Researcher: The target is a putative transcriptional regulator with C-terminal CBS domains from Beggiatoa, possibly just one domain of it.

Target sequence: MHIYRLKLISMMSIQIDIGRRIRQIRKEKGLTQTDLANALGFDRSFLSKIEAGTSDVTSSTLYEIAKYLDISVASLYGEEPSPPLERETKRLSELLETLSPEEIAIIKKVMYAFADSNKFRHKTVS

Starting design, a 71-residue minibinder: MKKFIKKLIKILKKLMKKLGYSEKFIEVLSEIVEYQFEVMVDFLEEQGYSDEEIRKSLIELFKKVVDILKN

The two are predicted to dock like this:
């Protein structure tokens, strides 16, 4: 039953796909991560984590991002016409359907390692 | 920096093949790691890090990924 596939498709894959969409739209509008973070009152590292898919993102946060970028929340989920992803890639959820549970567990460990590294200190820019 | 990322990804793919991972897993993980590197490079460049400092950070994360794959 398809419910098993939804449970095997982790929030990780959804967060990565949303983050890729945010990054693409932000870049197309000529904004840096810093520009967008400042406009929304976010810490720069928080926006970077959102784009990387390593941070849990609330619906209200997604709404604020979409509102500022002047797009619908549905566009962030890829449910409306929007700019294509930078690479010709399938949604991560579709790709994960072809992997074993053991392979998915390894990917999760890799994502946790990246999430942990995003705690690095900010370099002061003069 | 995109060229350096591509170099690391090529090395990672060769390692995964040697370790016996499936072709589909190799493609999926490579795409994820490459994207994570791209996002991190944007972040570090905006923070004012030099190319040398950024490459060191990518190598450090690359080693962590390798450790996970071997375990």
């Amino acid at each position: 039953m398809h419910i098993y596939r939804l449970k095997l498709i982790s929030m990780m894959s959804i967060q990565i796909d949303i983050g890729r969409r945010i990054r693409q739209i932000r870049k197309e509008k000529g904004l840096t991560q810093t520009d967008l973070a400042n406009a929304l009152g976010f810490d720069r590292s928080f926006l970077s984590k959102i784009e990387a898919g390593t941070s849990d993102v609330t619906s209200s946060t997604l709404y604020e991002i979409a509102k500022y970028l002047d797009i619908s929340v549905a566009s962030l989920y890829g449910e409306e016409p929007s700019p294509p992803l930078e690479r010709e890639t399938k949604r991560l959820s579709e790709l994960l359907e072809t992997l074993s549970p053991e392979e998915i567990a390894i990917i999760k460990k890799v994502m946790y390692a990246f999430a942990d590294s995003n705690k690095f200190r900010h370099k002061t820019v003069s | 920096m995109k060229k350096f990322i591509k170099k690391l990804i090529k090395i990672l793919k060769k390692l995964m093949k040697k370790l016996g991972y499936s072709e589909k897993f190799i493609e999926v993980l490579s795409e994820i790691v490459e994207y994570q590197f791209e996002v991190m490079v944007d972040f570090l460049e905006e923070q004012g890090y030099s190319d040398e400092e950024i490459r060191k950070s990518l190598i450090e994360l690359f080693k962590k990924v390798v450790d996970i794959l071997k375990n």

How does it sit?

Modeller: Mostly along its second helix. Binder Phe25, Val28, Leu29, Ile32 and Val33 cover a hydrophobic target surface that includes Leu99, Ile107 and Phe114, helped by the third helix. Further along, binder Asp42 pairs with target Arg23 and Arg26, and Glu46 reaches target Thr34. All structures and outcomes here are computed, not measured.

Researcher: Take binder mutations Glu34 to Gln, Glu46 to Asp, Gln47 to Ser and Lys70 to Glu. Glu46 touches target Thr32, Gln33 and Thr34, and Gln47 grazes Arg44.

Modeller: Predicted binding is about the same, so the start remains the working design. Asp46 holds only the target's Thr34 backbone, while Ser47 hydrogen-bonds to Arg44, perhaps an even trade.

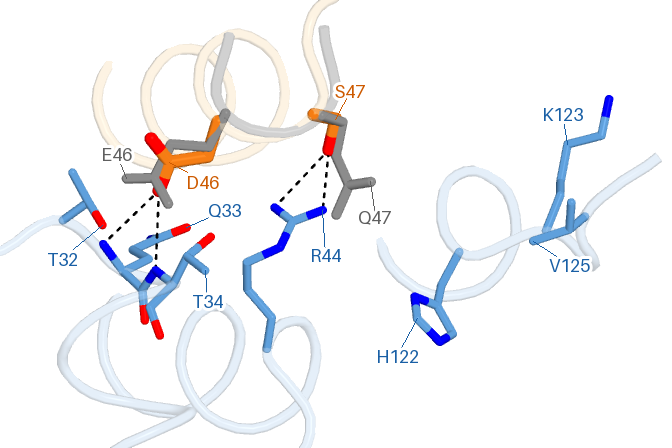
Glu46 to Asp and Gln47 to Ser near target Thr34 and Arg44, with old side chains gray, new ones orange and target residues blue. These views use one predicted model apiece and draw its polar contacts as dashes; the text follows the consensus of the predictions, so the two can differ.

Researcher: What about Ile32 to Val, Tyr35 to Phe, Glu38 to Tyr and Glu46 to Val? Ile32 meets target Leu92 and Ile107, and Tyr35 bonds to the backbone of Gly19, Arg20 and Glu51.

Modeller: This is a far poorer predicted binder, with no reliable placement. Removing the hydrogen-bonding groups at binder positions 35 and 46 may contribute.

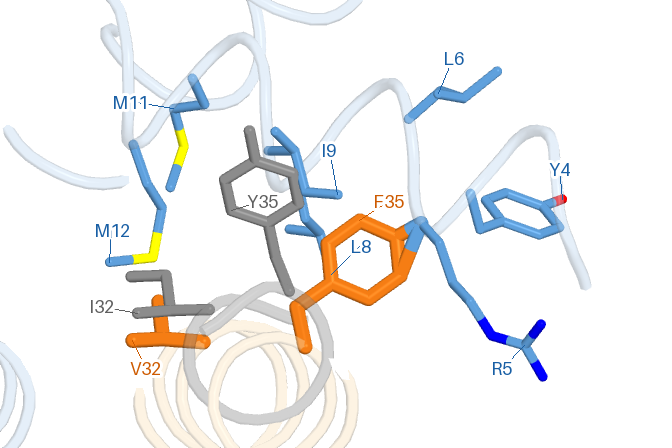
Tyr35 to Phe and Ile32 to Val, with target Tyr4, Leu8 and Met12.

Researcher: And Gln36 to Lys, Ser50 to Ala, Glu53 to Trp and Leu69 to Met? Gln36 bonds to the target's Ala52 backbone and touches Met111 and Phe114.

Modeller: The modelled interface deteriorates sharply. Lys36 keeps that bond and adds one to target Thr54, but may bring charge too near a hydrophobic surface.

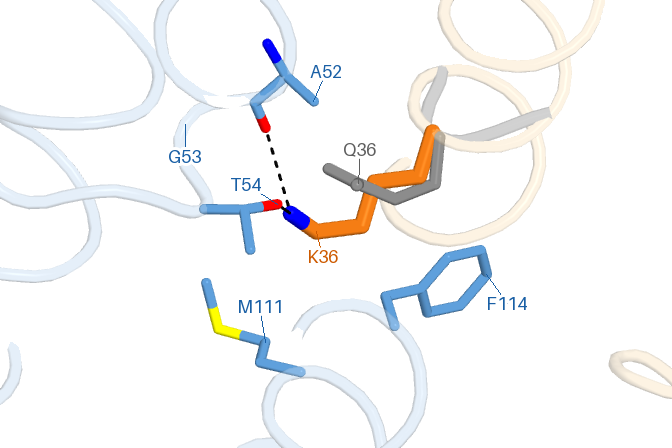
Gln36 to Lys beside target Ala52, Thr54 and Phe114.

Researcher: Consider Glu34 to His, Glu46 to Lys, Leu61 to Phe and Val65 to Ala. Leu61 and Val65 both rest on target Phe114.

Modeller: It is predicted to bind much worse, and its position is uncertain. Lys46 could repel target Arg44, and Ala65 offers less hydrophobic cover.

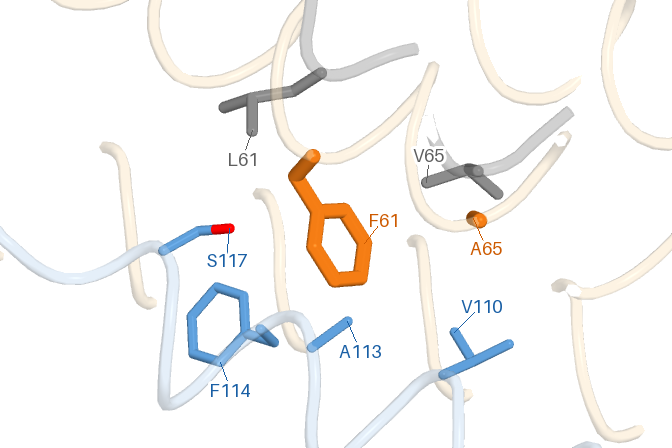
Leu61 to Phe and Val65 to Ala, with target Val110 and Phe114.

Researcher: How about Ser30 to Gly, Met40 to Lys, Glu46 to Asp and Gln47 to Asp? Met40 only brushes target Ser117 and Asn118, as Gln47 does Arg44.

Modeller: This is expected to be a stronger binder and becomes the working design. Lys40 hydrogen-bonds to target Ser117 and Asn118, Asp46 to Thr34, and Asp47 forms a salt bridge with Arg44. Asp46 also appeared in the neutral variant, so the new bonds at 40 and 47 are likelier causes.

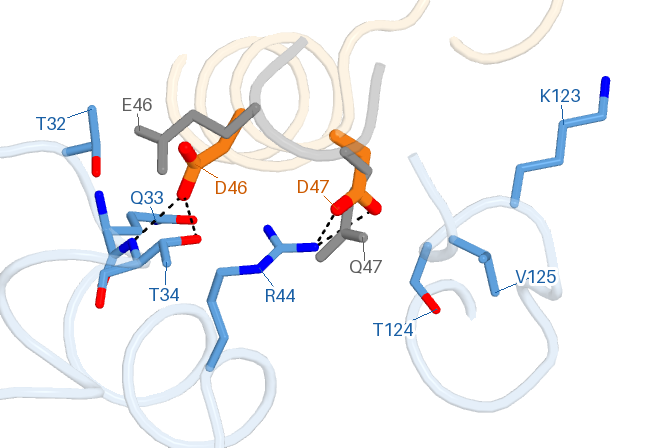
Glu46 to Asp and Gln47 to Asp beside target Thr34 and Arg44.

Researcher: From there, Ser22 to Arg, Ile26 to Val and Leu61 to Gln? Ser22 bonds to target Glu103, and Leu61 touches Phe114.

Modeller: The prediction hardly moves, and the working design stays. Arg22 pairs with target Glu103 and bonds to the Thr98 backbone. Gln61 still touches Phe114 and bonds to Ser117, suggesting this position accepts some polarity.

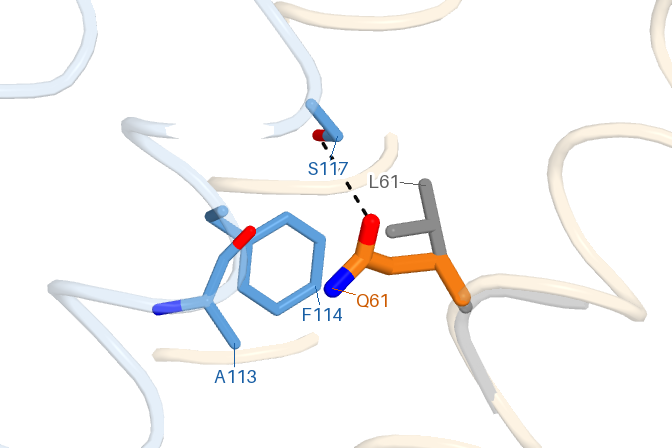
Leu61 to Gln near target Phe114 and Ser117.

Researcher: Lys40 to Pro, Phe43 to Met and Ile68 to Leu? Lys40 holds target Ser117 and Asn118, Phe43 lies across Arg44, Ser45 and Ser48, and Ile68 meets Lys109 and Val110.

Modeller: These are predicted to impair binding severely. Pro40 loses the hydrogen bonds and probably distorts the helix, while Met43 leaves target Ser45 and Ser48.

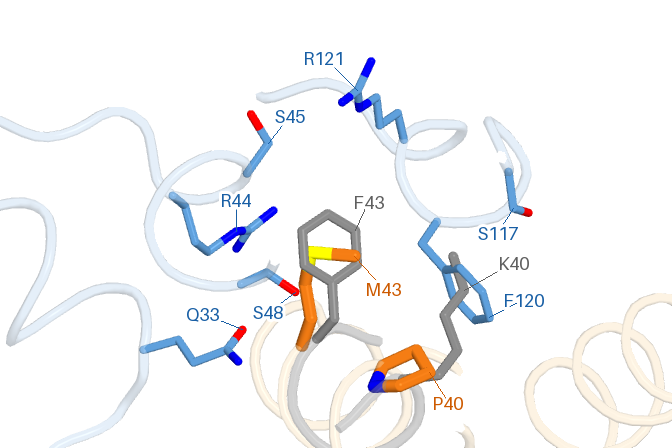
Phe43 to Met and Lys40 to Pro, with target Arg44, Ser117 and Phe120.

Researcher: Ile32 to Ala, Gln36 to Tyr and Asp42 to Glu? Ile32 contacts target Leu92, Ile107 and Met111, Gln36 holds Ala52, and Asp42 pairs with Arg23, Arg26 and Lys27.

Modeller: A much weaker binder is expected. The pose shifts, Ala32 scarcely reaches the target, Tyr36 loses the backbone bond and Glu42 has no lasting partner. Keeping the charge at 42 does not preserve its salt bridges here.

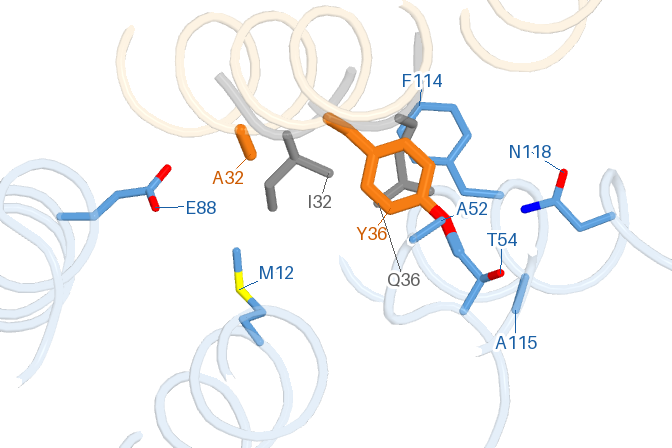
Gln36 to Tyr and Ile32 to Ala, with target Met12, Ala52 and Phe114.

Researcher: Glu27 to Asp, Lys40 to Gln, Phe43 to Tyr and Ser57 to Arg? Glu27 and Ser57 bond to target Arg91 and Arg121, Lys40 to Ser117 and Asn118, and Phe43 covers Ser45 and Ser48.

Modeller: The modelled interface is essentially as good as before, and nothing carries forward. Asp27 loses its salt bridge, but Gln40 and Arg57 bond to target Ser117, and Tyr43 keeps most of the ring's contacts, which may suffice.

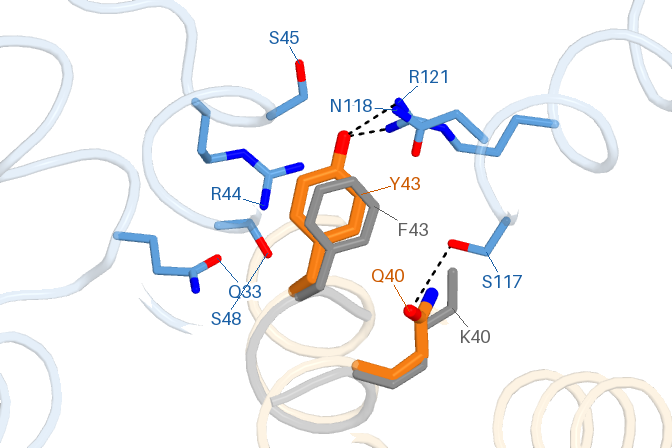
Phe43 to Tyr and Lys40 to Gln near target Arg44, Ser48 and Ser117.

Researcher: Val28 to Arg, Glu31 to Lys and Asp46 to Ala? Val28 sits against target Leu95 and Leu99, Glu31 pairs with Arg91, and Asp46 bonds to Thr34.

Modeller: Predicted binding is far worse. Arg28 adds bonds to target Leu95 and Thr98, but puts charge among leucines. Lys31 and Ala46 lose their polar links, another plausible cost.

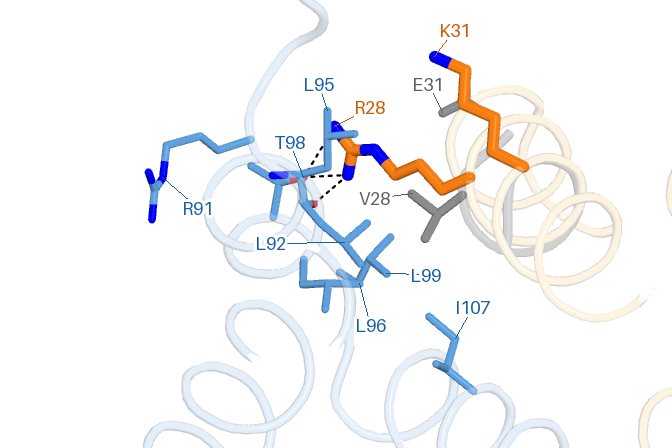
Val28 to Arg and Glu31 to Lys, with target Arg91, Leu95 and Leu99.

Researcher: Tyr21 to Leu, Glu38 to Gln, Asp47 to Glu and Val65 to Glu? Their respective target partners are Ile106, Arg23, Arg44, and Val110 with Phe114.

Modeller: The modelled interface deteriorates badly. Glu47 keeps its salt bridge, so suspicion falls on Gln38, which loses one, and Glu65, which abandons target Phe114 and sets a charge against Val110.

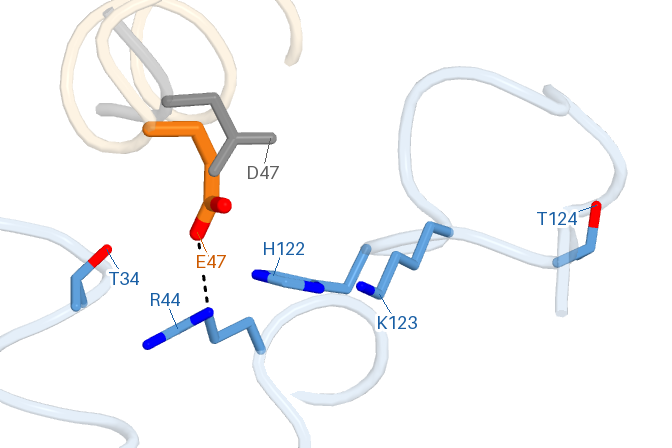
Asp47 to Glu beside target Arg44.

Researcher: Phe25 to Val, Asp46 to Tyr and Ile68 to Glu? Phe25 spans target Leu99, Glu103, Ile106 and Ile107, Asp46 holds Thr34, and Ile68 meets Lys109 and Val110.

Modeller: That makes a much poorer predicted binder. Val25 reaches only target Glu103 and Glu68 leaves Val110, so lost hydrophobic cover is a likely reason. Tyr46 still bonds to Thr34, though not to its backbone.

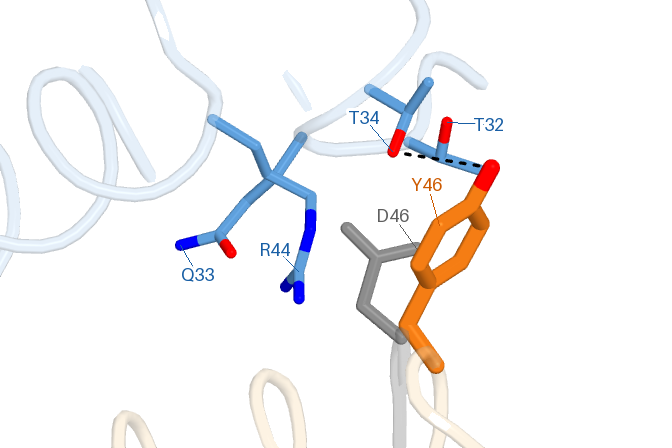
Asp46 to Tyr near target Thr34 and Arg44.

Researcher: Asp42 to Val, Leu61 to Met and Leu69 to Arg? Asp42 faces target Arg23, Arg26 and Lys27, Leu61 touches Phe114, and Leu69 skims Ile106.

Modeller: It is predicted to bind far worse. Met61 keeps target Phe114 and Arg69 remains peripheral, whereas Val42 loses every salt bridge, the likeliest cause.

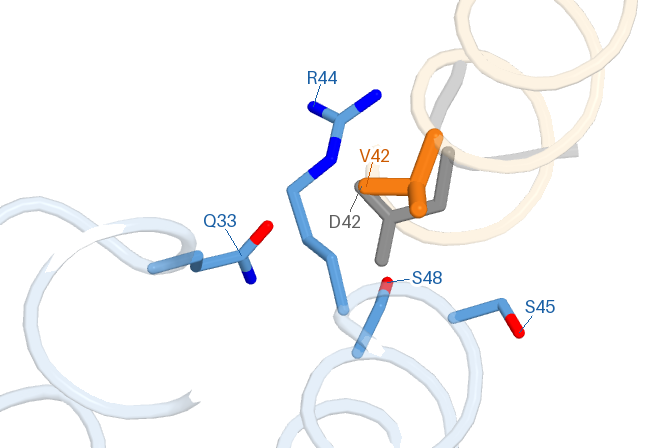
Asp42 to Val, with the old binder laid onto the new pose near target Gln33, Arg44 and Ser48.

Researcher: Glu27 to Asp, Val28 to Leu and Leu61 to Phe? They currently touch target Arg91, Leu95 with Leu99, and Phe114, respectively.

Modeller: The variant is expected to be a weaker binder. Leu28 trades target Leu99 for Leu96 and Ile107, and Phe61 adds Ala113. Asp27 was tolerated earlier, so the extra bulk may fit less well.

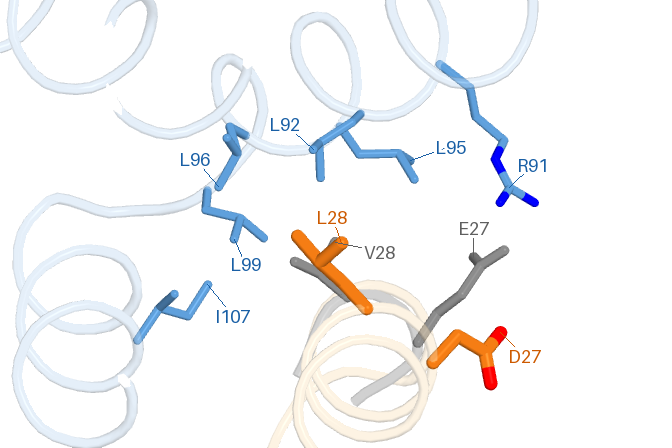
Val28 to Leu and Glu27 to Asp, with target Arg91, Leu95 and Leu99.

Researcher: Tyr21 to Met, Ser22 to Arg and Phe37 to Tyr? These contact target Ile106, Glu103 and Phe114, in that order.

Modeller: Together they are predicted to improve binding, giving a new working design. Arg22 again links to target Glu103 and Thr98, Tyr37 keeps Phe114, and Met21 makes no lasting contact. Arg22 may help, but it brought no net gain with different companions, so the cause is unsettled.

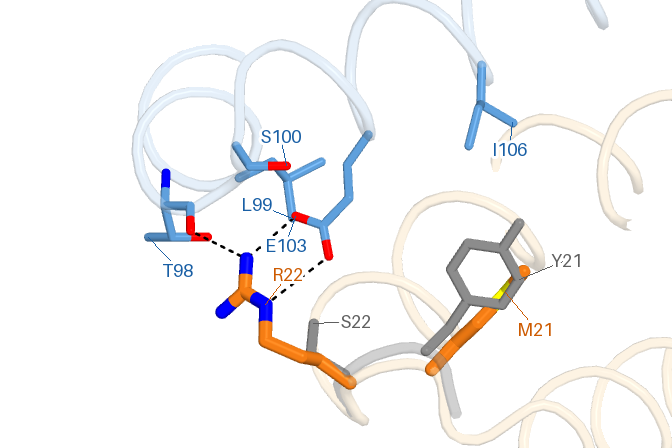
Ser22 to Arg and Tyr21 to Met near target Thr98, Glu103 and Ile106.

Researcher: On that design, Leu29 to Ile, Glu38 to Pro and Val65 to Ile? Leu29 meets target Ile107 and Val110, Glu38 pairs with Arg23, and Val65 touches Val110 and Phe114.

Modeller: The modelled interface deteriorates greatly. Ile65 keeps its partners, but Ile29 loses target Val110, and Pro38 gives up the salt bridge and probably strains the helix.

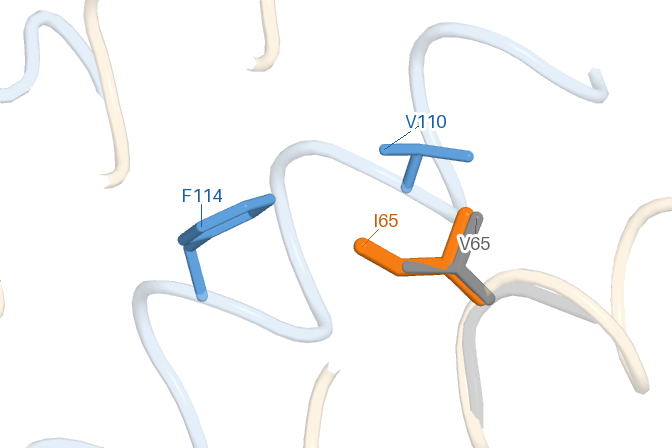
Val65 to Ile against target Val110 and Phe114.

Researcher: Asp42 to Asn, Ile68 to Thr and Leu69 to Phe? Asp42 pairs with target Arg23, Arg26 and Lys27, Ile68 meets Lys109 and Val110, and Leu69 grazes Ile106.

Modeller: This is a far poorer predicted binder. Thr68 keeps its contacts and Phe69 settles against target Ile106, but Asn42 manages only a hydrogen bond to Arg23. Aspartate's shape without its charge seems insufficient.

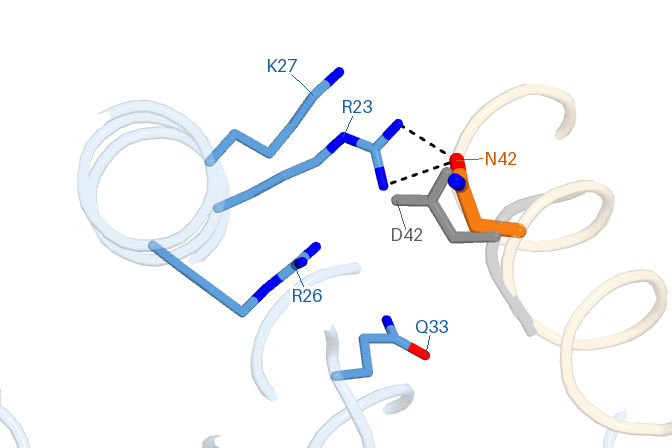
Asp42 to Asn facing target Arg23, Arg26 and Lys27.

Researcher: Gln36 to Tyr, Asp42 to Thr and Tyr49 to Val? Gln36 holds target Ala52, Asp42 the same basic cluster, and Tyr49 lies against Arg121.

Modeller: It is predicted to bind much worse, with no dependable pose. Losing the polar anchors at binder positions 36 and 42 could explain that.

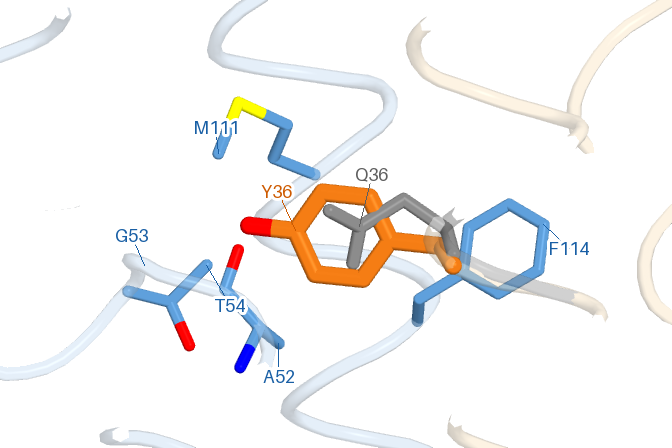
Gln36 to Tyr, with the variant laid onto the earlier pose near target Ala52 and Phe114.

Researcher: Arg22 to Leu, Glu31 to Lys and Gln36 to Leu? Arg22 bonds to target Thr98 and Glu103, Gln36 to Ala52, and Glu31 now has no steady partner.

Modeller: A far weaker binder is expected. Leu36 touches target Ala52, Met111 and Phe114 but cannot make the hydrogen bond, and Leu22 loses its polar links. Added hydrophobic contact apparently fails to compensate.

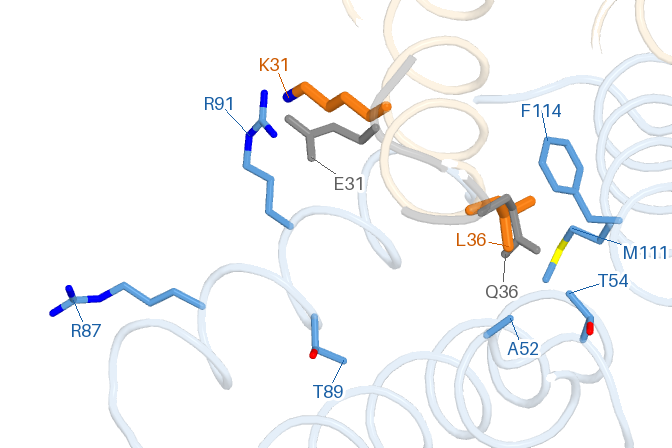
Gln36 to Leu and Glu31 to Lys, with target Ala52, Arg91 and Phe114.

Researcher: Which design comes out best, and what does this target want?

Modeller: The one carrying Tyr21 to Met, Ser22 to Arg, Ser30 to Gly, Phe37 to Tyr, Met40 to Lys, Glu46 to Asp and Gln47 to Asp. It is a far better predicted binder than the start, with a confidently modelled interface.

Final sequence: MKKFIKKLIKILKKLMKKLGMREKFIEVLGEIVEYQYEVKVDFLEDDGYSDEEIRKSLIELFKKVVDILKN

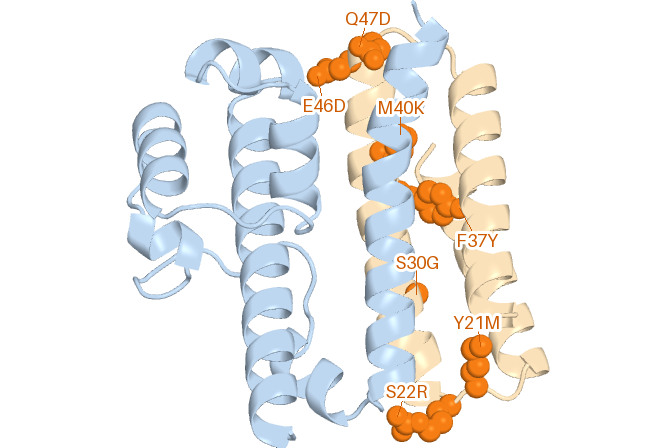
The whole final complex, with the target pale blue, the binder pale orange and side chains that differ from the start as orange spheres.

Modeller: Mutations came in groups, so individual roles are inferred. The predictions favor hydrophobic binder residues Phe25, Val28, Leu29, Ile32, Val65 and Ile68 against the target surface from Leu95 to Phe114. They favor acids opposite its basic and polar side: Asp42 at Arg23, Arg26 and Lys27, Glu38 at Arg23, Asp46 at Thr34 and Asp47 at Arg44.

They also favor binder Tyr35 and Gln36 for bonds to the target backbone, an aromatic ring at 43, and hydrogen-bond donors at 22 and 40. They argue against replacing Asp42 or Gln36, shrinking or charging the hydrophobic contact residues, and putting proline in the second helix.